Target, a cupin from Pseudomonadota (the sequence may be a single domain of it): MKYRKMLLSTLLFTSLAMAEGVEVQPAATQSVTAGDARYFSGNVTVSSRFQRPSPARVGGGVVTFAPAARTAWHTHPLGQTLLVTSGSGWVQEWGKPARKIAAGDTVWIAPKVKHWHGASVQQGMSHLAISEQLEGETVTWMEKVADRDYPR
Starting binder, a nanobody of 122 residues: QVQLVESGGGSVQPGESLRLSCQASGRISDLDSVAWYRQAPGKQRELVARINSFGFIFYGDSAWGRFTISRDNTRNTVYLQMTSLNVEDTAVYYCNGRLSDPDRGGVIYDYWGRGTQVTVSS

Here is the predicted structure of the unmutated complex.
Amino acid sequence: MKYRKMLLSTLLFTSLAMAEGVEVQPAATQSVTAGDARYFSGNVTVSSRFQRPSPARVGGGVVTFAPAARTAWHTHPLGQTLLVTSGSGWVQEWGKPARKIAAGDTVWIAPKVKHWHGASVQQGMSHLAISEQLEGETVTWMEKVADRDYPR
Amino acid sequence: QVQLVESGGGSVQPGESLRLSCQASGRISDLDSVAWYRQAPGKQRELVARINSFGFIFYGDSAWGRFTISRDNTRNTVYLQMTSLNVEDTAVYYCNGRLSDPDRGGVIYDYWGRGTQVTVSS
């Protein structure tokens, strides 16, 4: 919980918090950017990014994968939630078989679990990704998923 | 290896503002994250703010509401804009860069600058 220190002159209107009301970011105004090639194989875009300021720590965005596109292996210090919004793909925990995922599925990846996710070879995929920060970190990126290790 | 160089420290009066700068020897956009830490005399080093490669920002308790971290890739610089400074903000401010090595299982490397002194006194 963050405590806001106030100046000695407190007779003016002071905020314990200046609550913003409901804010809508229209879909038409959101940028679509390429995923950083250090962290992705194939064509990946990210859109609909959000991050809540302290004391909240949640953030996320929509990640869209072309067929066969995918993340590198990675971990999240506080875990990650996926909601598949379209298409079909895979999630895989290190050392375990890959699991198919499709539109409507939710995925929970526990903290520090090495995993990857991405589209199937036959069909693209989009998912919402939600993660929480631990001292400003949401992810540790590892090696890419080579074609030979990618399920068909 | 990455070298980080801080600048912009100095002495100011309470209520004034300062902007700190951190430049990297390589491209600052190649780091997984860049952060400002500070250490006051006799205290442990504490995280002030962090910005990651996705642009997500975290503020520590001491910075929330008063400080702003930003990254300018064209100037190869990360800034810490500090406003409403008070005597408790007196510290050495350090730039930190983090980089994971995917070829070594995601081992995290931390790079630290030598620091820049900020002094707030009347």

Residues are numbered sequentially along each chain shown, not by an antibody scheme. The structures here are computed, and the labels given to each step come from predicted interface scores, not from measured affinities.

The modelled site on the target combines polar loops with the edge of a strand. In the starting model, the binder's first CDR met the target's R38 and Y39: S29 and D30 made backbone hydrogen bonds to R38, while D32 formed a salt bridge with R38 and a hydrogen bond to Y39. The target's acidic E137 was held by salt bridges from binder R50 and R98 and by a hydrogen bond from S33. In CDR2, F54 lay against the target's Y39 and W141, and F58 against Q133 and G136. In CDR3, the side chain of S100 hydrogen-bonded to the backbone of W141, P102 touched M142 and I108 touched T140.

The first step combined S29->D and S33->I in CDR1 with Y59->W at the end of CDR2. Together they were predicted to be strongly deleterious. S29 had used its backbone to reach the target's R38, S33 had hydrogen-bonded to E137, and Y59 had only grazed S54. The variant gave no dependable placement on the target. Isoleucine cannot replace serine's hydrogen bond, which may have contributed, but the three effects cannot be separated.

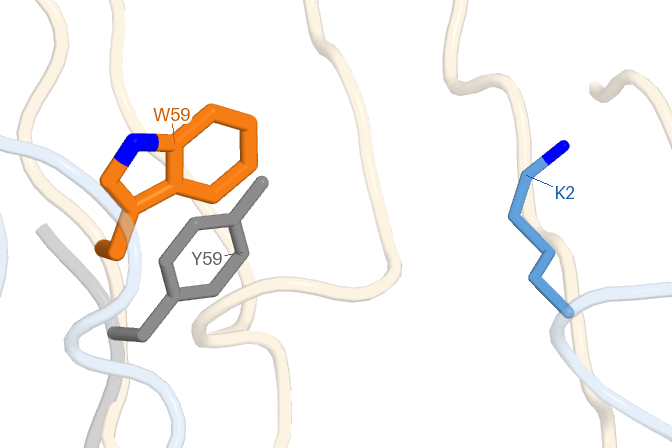
Close-up of Y59->W, with the old side chain in gray, the new one in orange and the target's K2 in blue. Dashes in these pictures mark polar contacts in a single prediction; the description keeps to bonds found in a majority of the models.

Next came P102->R and D103->A, neighbors in CDR3. The pair was predicted to be beneficial, and it became the baseline. P102 had touched only the target's M142. R102 lay against R38, Y39, W141 and M142, and its side chain hydrogen-bonded to the backbone of R38. The longer, polar side chain probably helped, despite the like charge of R38 nearby. Position 103 had no lasting contact before or after, so any share it had in the gain is unknown.

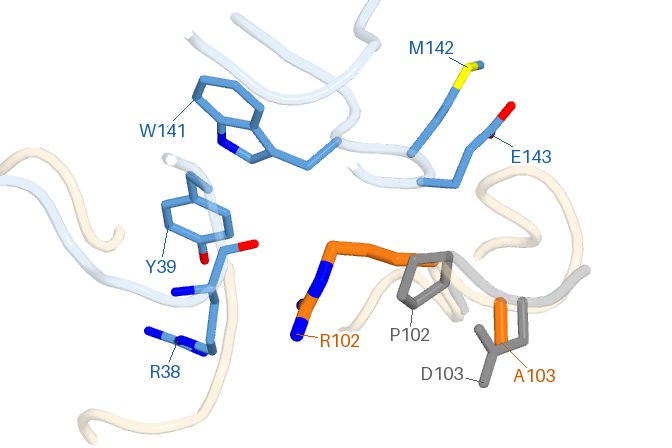
Close-up of P102->R and D103->A, with the target's R38, Y39, W141, M142 and E143.

The third step was S100->I, in CDR3. It was predicted to be strongly deleterious, and the baseline stood. The side chain of S100 had hydrogen-bonded to the backbone of the target's W141. With isoleucine there, the model lost any reliable placement. A likely reason is that a purely hydrocarbon side chain cannot make that bond.

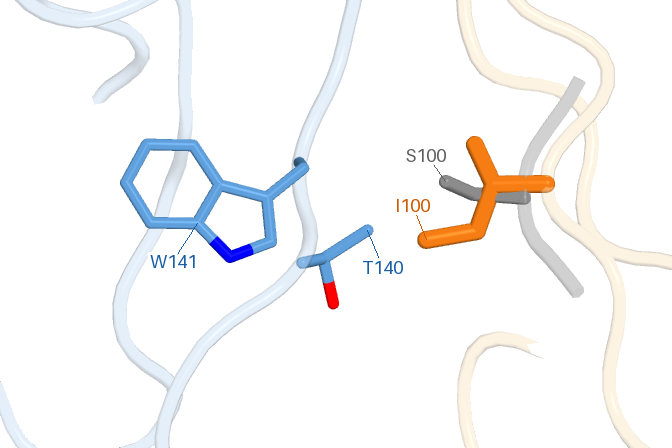
Close-up of S100->I, with the target's T140 and W141.

In CDR1, S33->L followed. This substitution, too, was predicted to be strongly deleterious, so the baseline did not change. S33 had offered a small polar group to the target's E137. Leucine is larger and has nothing to hydrogen-bond with, a plausible cause of the failure to find a trustworthy pose.

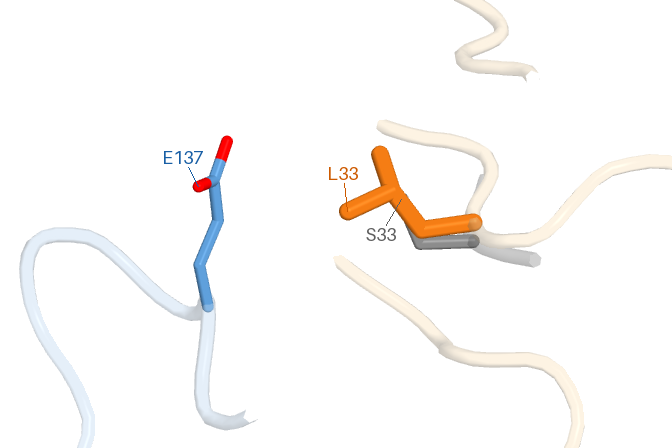
Close-up of S33->L, with the target's E137.

The fifth step, F58->Y, changed CDR2 by a single hydroxyl group. It was predicted to be beneficial and was carried forward. F58 had rested on the target's Q133 and G136; Y58 covered both and also reached E135. Tyrosine keeps the aromatic ring while adding polarity, which may suit these polar surroundings. Elsewhere, R102 gained a backbone-to-backbone hydrogen bond with E143.

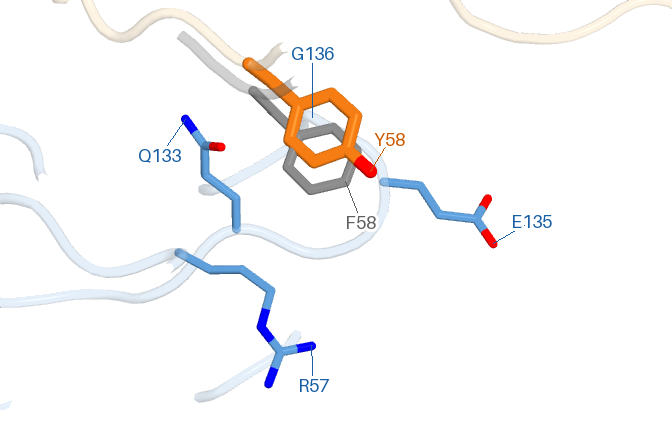
Close-up of F58->Y, with the target's R57, Q133, E135 and G136.

Y58->F and R102->P were then made together, restoring the starting residue at both positions. The prediction was strongly deleterious, and the baseline kept Y58 and R102. F58 still touched the target's Q133, E135 and G136, but P102 met only M142, without the arginine's contacts to R38, Y39 and W141 or its backbone bond to E143. The visible loss was thus at position 102, though the pair does not isolate it.

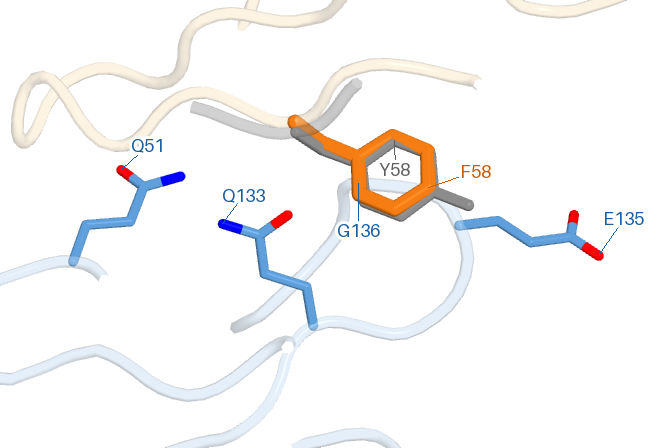
Close-up of Y58->F, with the target's Q51, Q133, E135 and G136.

The seventh step joined R50->Q in CDR2 to S100->I and R102->V in CDR3. As a group they were predicted to be strongly deleterious, leaving the baseline in place. R50 had formed a salt bridge with the target's E137, which neutral glutamine cannot do. S100->I had already failed alone, and valine is too short to replace the broad reach of R102. No reliable pose emerged, and the shares of blame remain unknown.

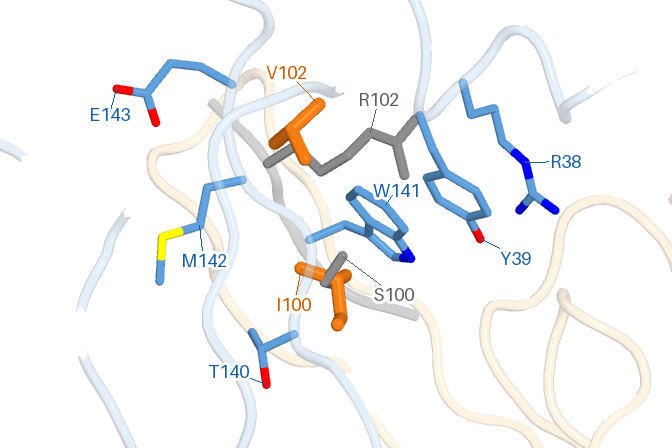
Close-up of R102->V and S100->I, laid onto the earlier design's pose, with the target's R38, Y39, T140, W141, M142 and E143.

N52->D and I57->V in CDR2 were combined with S100->H in CDR3. This trio was predicted to be beneficial and became the baseline. H100 kept the side-chain hydrogen bond to the backbone of the target's W141 and added contact with T140, as a larger polar side chain might. V57 retained the backbone bonds to Q51 and Q133, whereas D52 lost the hydrogen bond N52 had made to T138. In addition, S33 bonded to E137, and R50 to the backbone of E135. The step alone does not divide the credit.

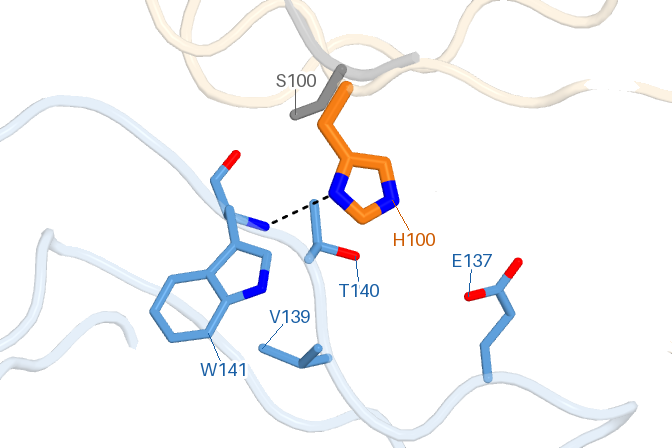
Close-up of S100->H, with the target's E137, V139, T140 and W141.

V57->I tested one member of that trio by itself. It was predicted to be deleterious, so V57 stayed in the baseline. Both residues made the same backbone hydrogen bonds to the target's Q51 and Q133, so the listed contacts do not explain the difference. Isoleucine's slightly greater bulk may fit less well.

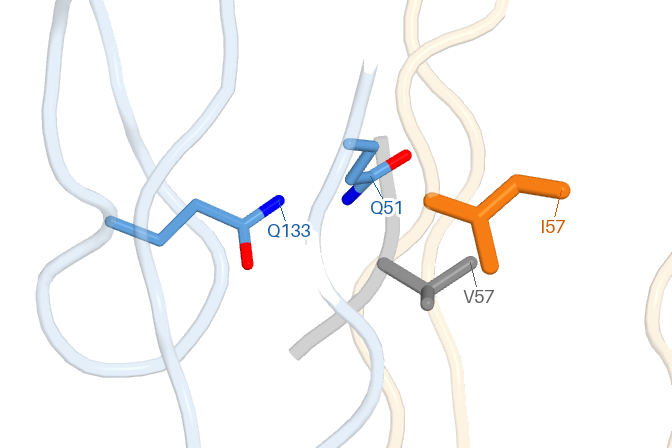
Close-up of V57->I, with the target's Q51 and Q133.

The tenth step placed a long, charged side chain in CDR1: S29->R. It was predicted to be neutral, and the baseline kept serine. The position reached the target's R38 through its backbone, and that hydrogen bond was unchanged, which probably explains why the side chain mattered little.

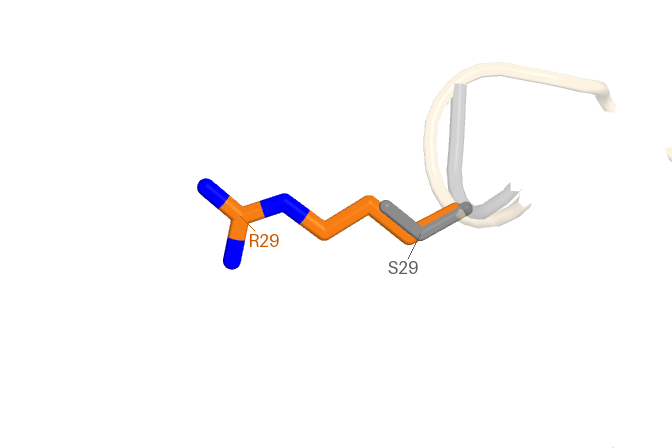
Close-up of S29->R, where no target residue is near enough to be drawn.

S29->N, F56->L and I108->F spanned all three CDRs. The combination was predicted to be strongly deleterious and was not carried forward. N29 preserved the backbone bond to the target's R38. F56 had covered R49, Q51 and G60, but L56 touched only Q51, and F108 lost even the slight contact I108 had with T140. Losing the flat aromatic ring at position 56 may have hurt, but the step does not isolate it.

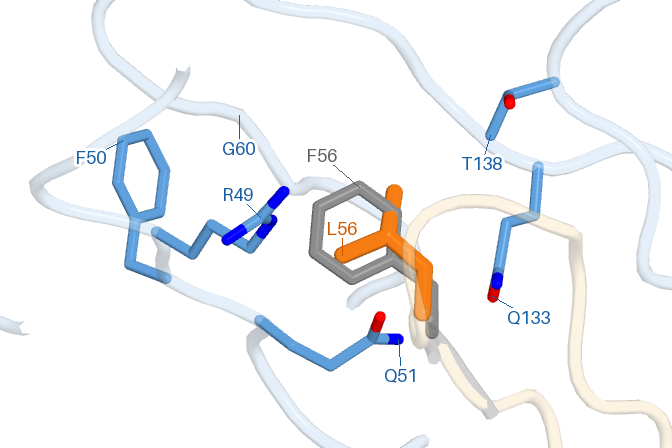
Close-up of F56->L, with the target's R49, F50, Q51, G60, Q133 and T138.

In CDR2, Y58->K was tried alone. The result was predicted to be strongly deleterious, and Y58 remained. Its ring had lain on the target's Q133, E135 and G136. Lysine's positive charge might have been expected to suit E135, yet no dependable placement was found. The loss of the aromatic ring is the likelier reason.

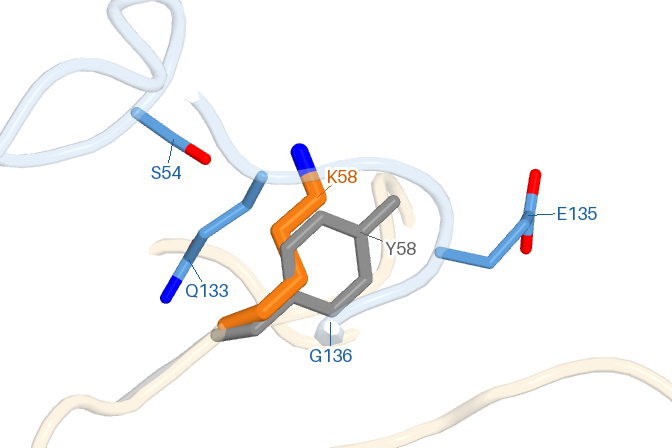
Close-up of Y58->K, with the target's S54, Q133, E135 and G136.

G55->E in CDR2 was paired with R98->G in CDR3. Together these were predicted to be deleterious, and the baseline was unchanged. E55 found no lasting contact, while G98 gave up the salt bridge to the target's E137. S33 also lost its hydrogen bond to E137. Removing a positive charge that faced an acidic residue is a reasonable explanation, although G55->E may have played a part.

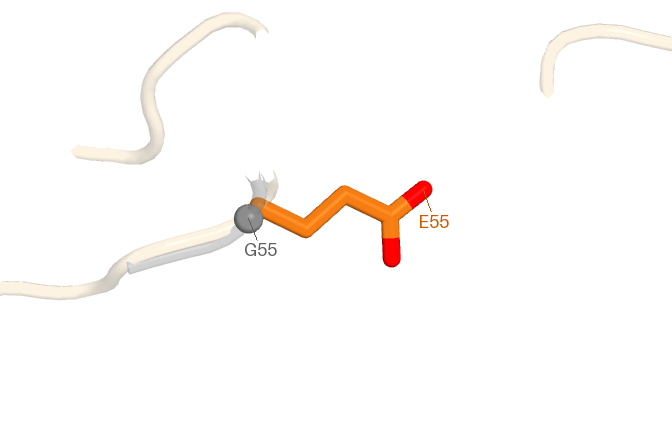
Close-up of G55->E, where no target residue is near enough to be drawn.

The next substitution, F54->L, sat at the tip of CDR2. It was predicted to be deleterious, so F54 was retained. F54 had lain against the target's W141; L54 instead met Y39 and F40 and made a backbone hydrogen bond to R49, as the whole pose shifted. L47 lost E135 in the process. Leucine is greasy but not aromatic, which may make it a poorer partner for W141.

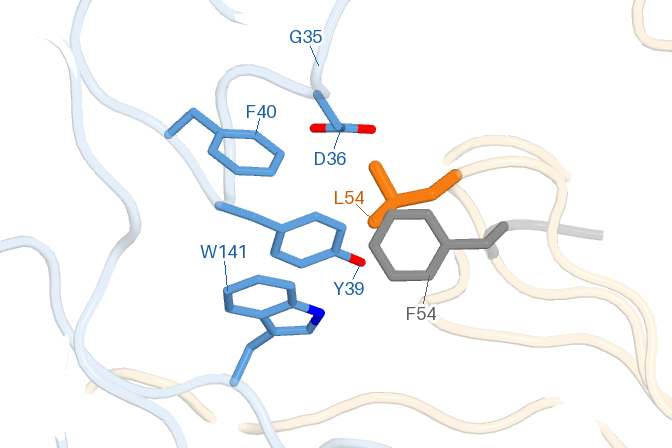
Close-up of F54->L, with the target's G35, D36, Y39, F40 and W141.

F56->V returned to position 56, this time alone. It was predicted to be deleterious, and the baseline kept phenylalanine. V56 touched the target's Q51 but not R49 or G60, and nearby bonds from R50 to the backbone of E135 and from the backbone of V57 to Q51 disappeared. The smaller side chain probably covers too little surface.

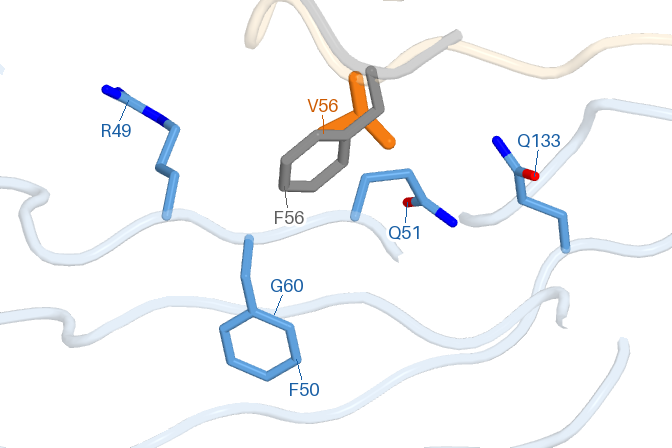
Close-up of F56->V, with the target's R49, F50, Q51, G60 and Q133.

The sixteenth step grouped S53->P and Y58->F in CDR2 with H100->G in CDR3. The set was predicted to be strongly deleterious and was left behind. S53 had hydrogen-bonded to the target's Y39, and H100 to the backbone of W141; neither proline's side chain nor glycine can replace those bonds. That may be why the pose became unreliable, but the three changes cannot be ranked.

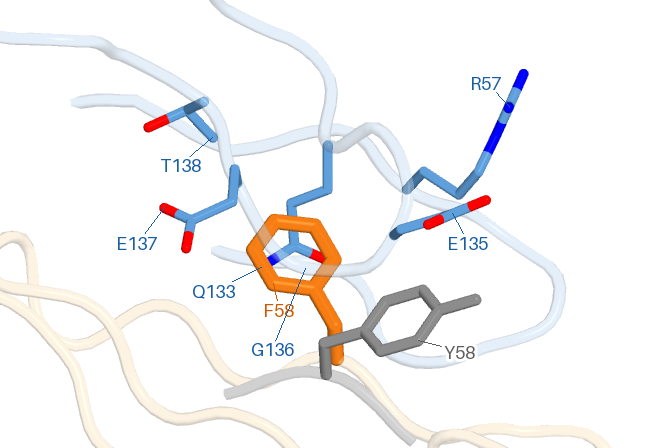
Close-up of Y58->F, laid onto the earlier design's pose, with the target's R57, Q133, E135, G136, E137 and T138.

G105->Y put a large aromatic residue late in CDR3. It was predicted to be beneficial and entered the baseline. Y105 itself only brushed the target's M142, just as G105 had. The gains appeared beside it: R104 made a backbone hydrogen bond to K114, and I108 settled on T140, while R102 lost M142. Tyrosine's own contacts therefore do not explain the improvement.

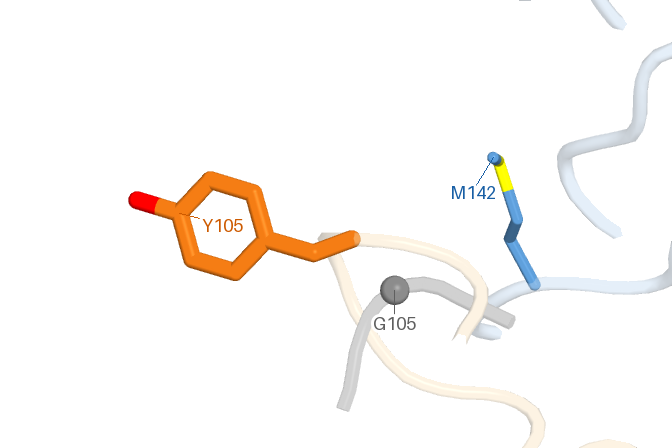
Close-up of G105->Y, with the target's M142.

That baseline was the best design overall, predicted to be far better than the start. It carried N52->D, I57->V, F58->Y, S100->H, P102->R, D103->A and G105->Y.

Best design: QVQLVESGGGSVQPGESLRLSCQASGRISDLDSVAWYRQAPGKQRELVARIDSFGFVYYGDSAWGRFTISRDNTRNTVYLQMTSLNVEDTAVYYCNGRLHDRARYGVIYDYWGRGTQVTVSS

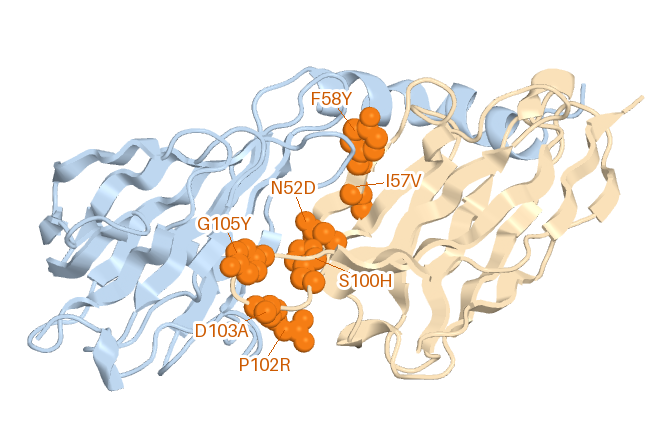
The whole complex, with the target in pale blue, the binder in pale orange and the side chains that differ from the start as orange spheres.

The predictions favor a binder that matches this target's mix of charged, polar and aromatic surface. Facing E137, they favor a small polar residue at 33, where leucine failed alone, and probably arginine at 50 and 98, whose replacements were tested only in groups. At 100, a side chain able to hydrogen-bond to the backbone of W141 is favored: serine and histidine served, and isoleucine failed alone. CDR2 calls for aromatic rings at 54, 56 and 58, with tyrosine better than phenylalanine at 58 and lysine to be avoided there. Valine is preferred to isoleucine at 57. Arginine at 102 looks valuable for its reach across R38, Y39 and W141, though it was never tested alone. D32, paired with R38 and Y39, was never varied but looks worth keeping. Position 29 tolerates arginine, since its contact runs through the backbone. Tyrosine at 105 is favored for reasons the contacts leave open, and the separate effects of D52 and A103 remain unresolved. Above all, the predictions warn against greasy side chains where the target needs a hydrogen bond, and against trading CDR2's aromatic rings for smaller or charged groups.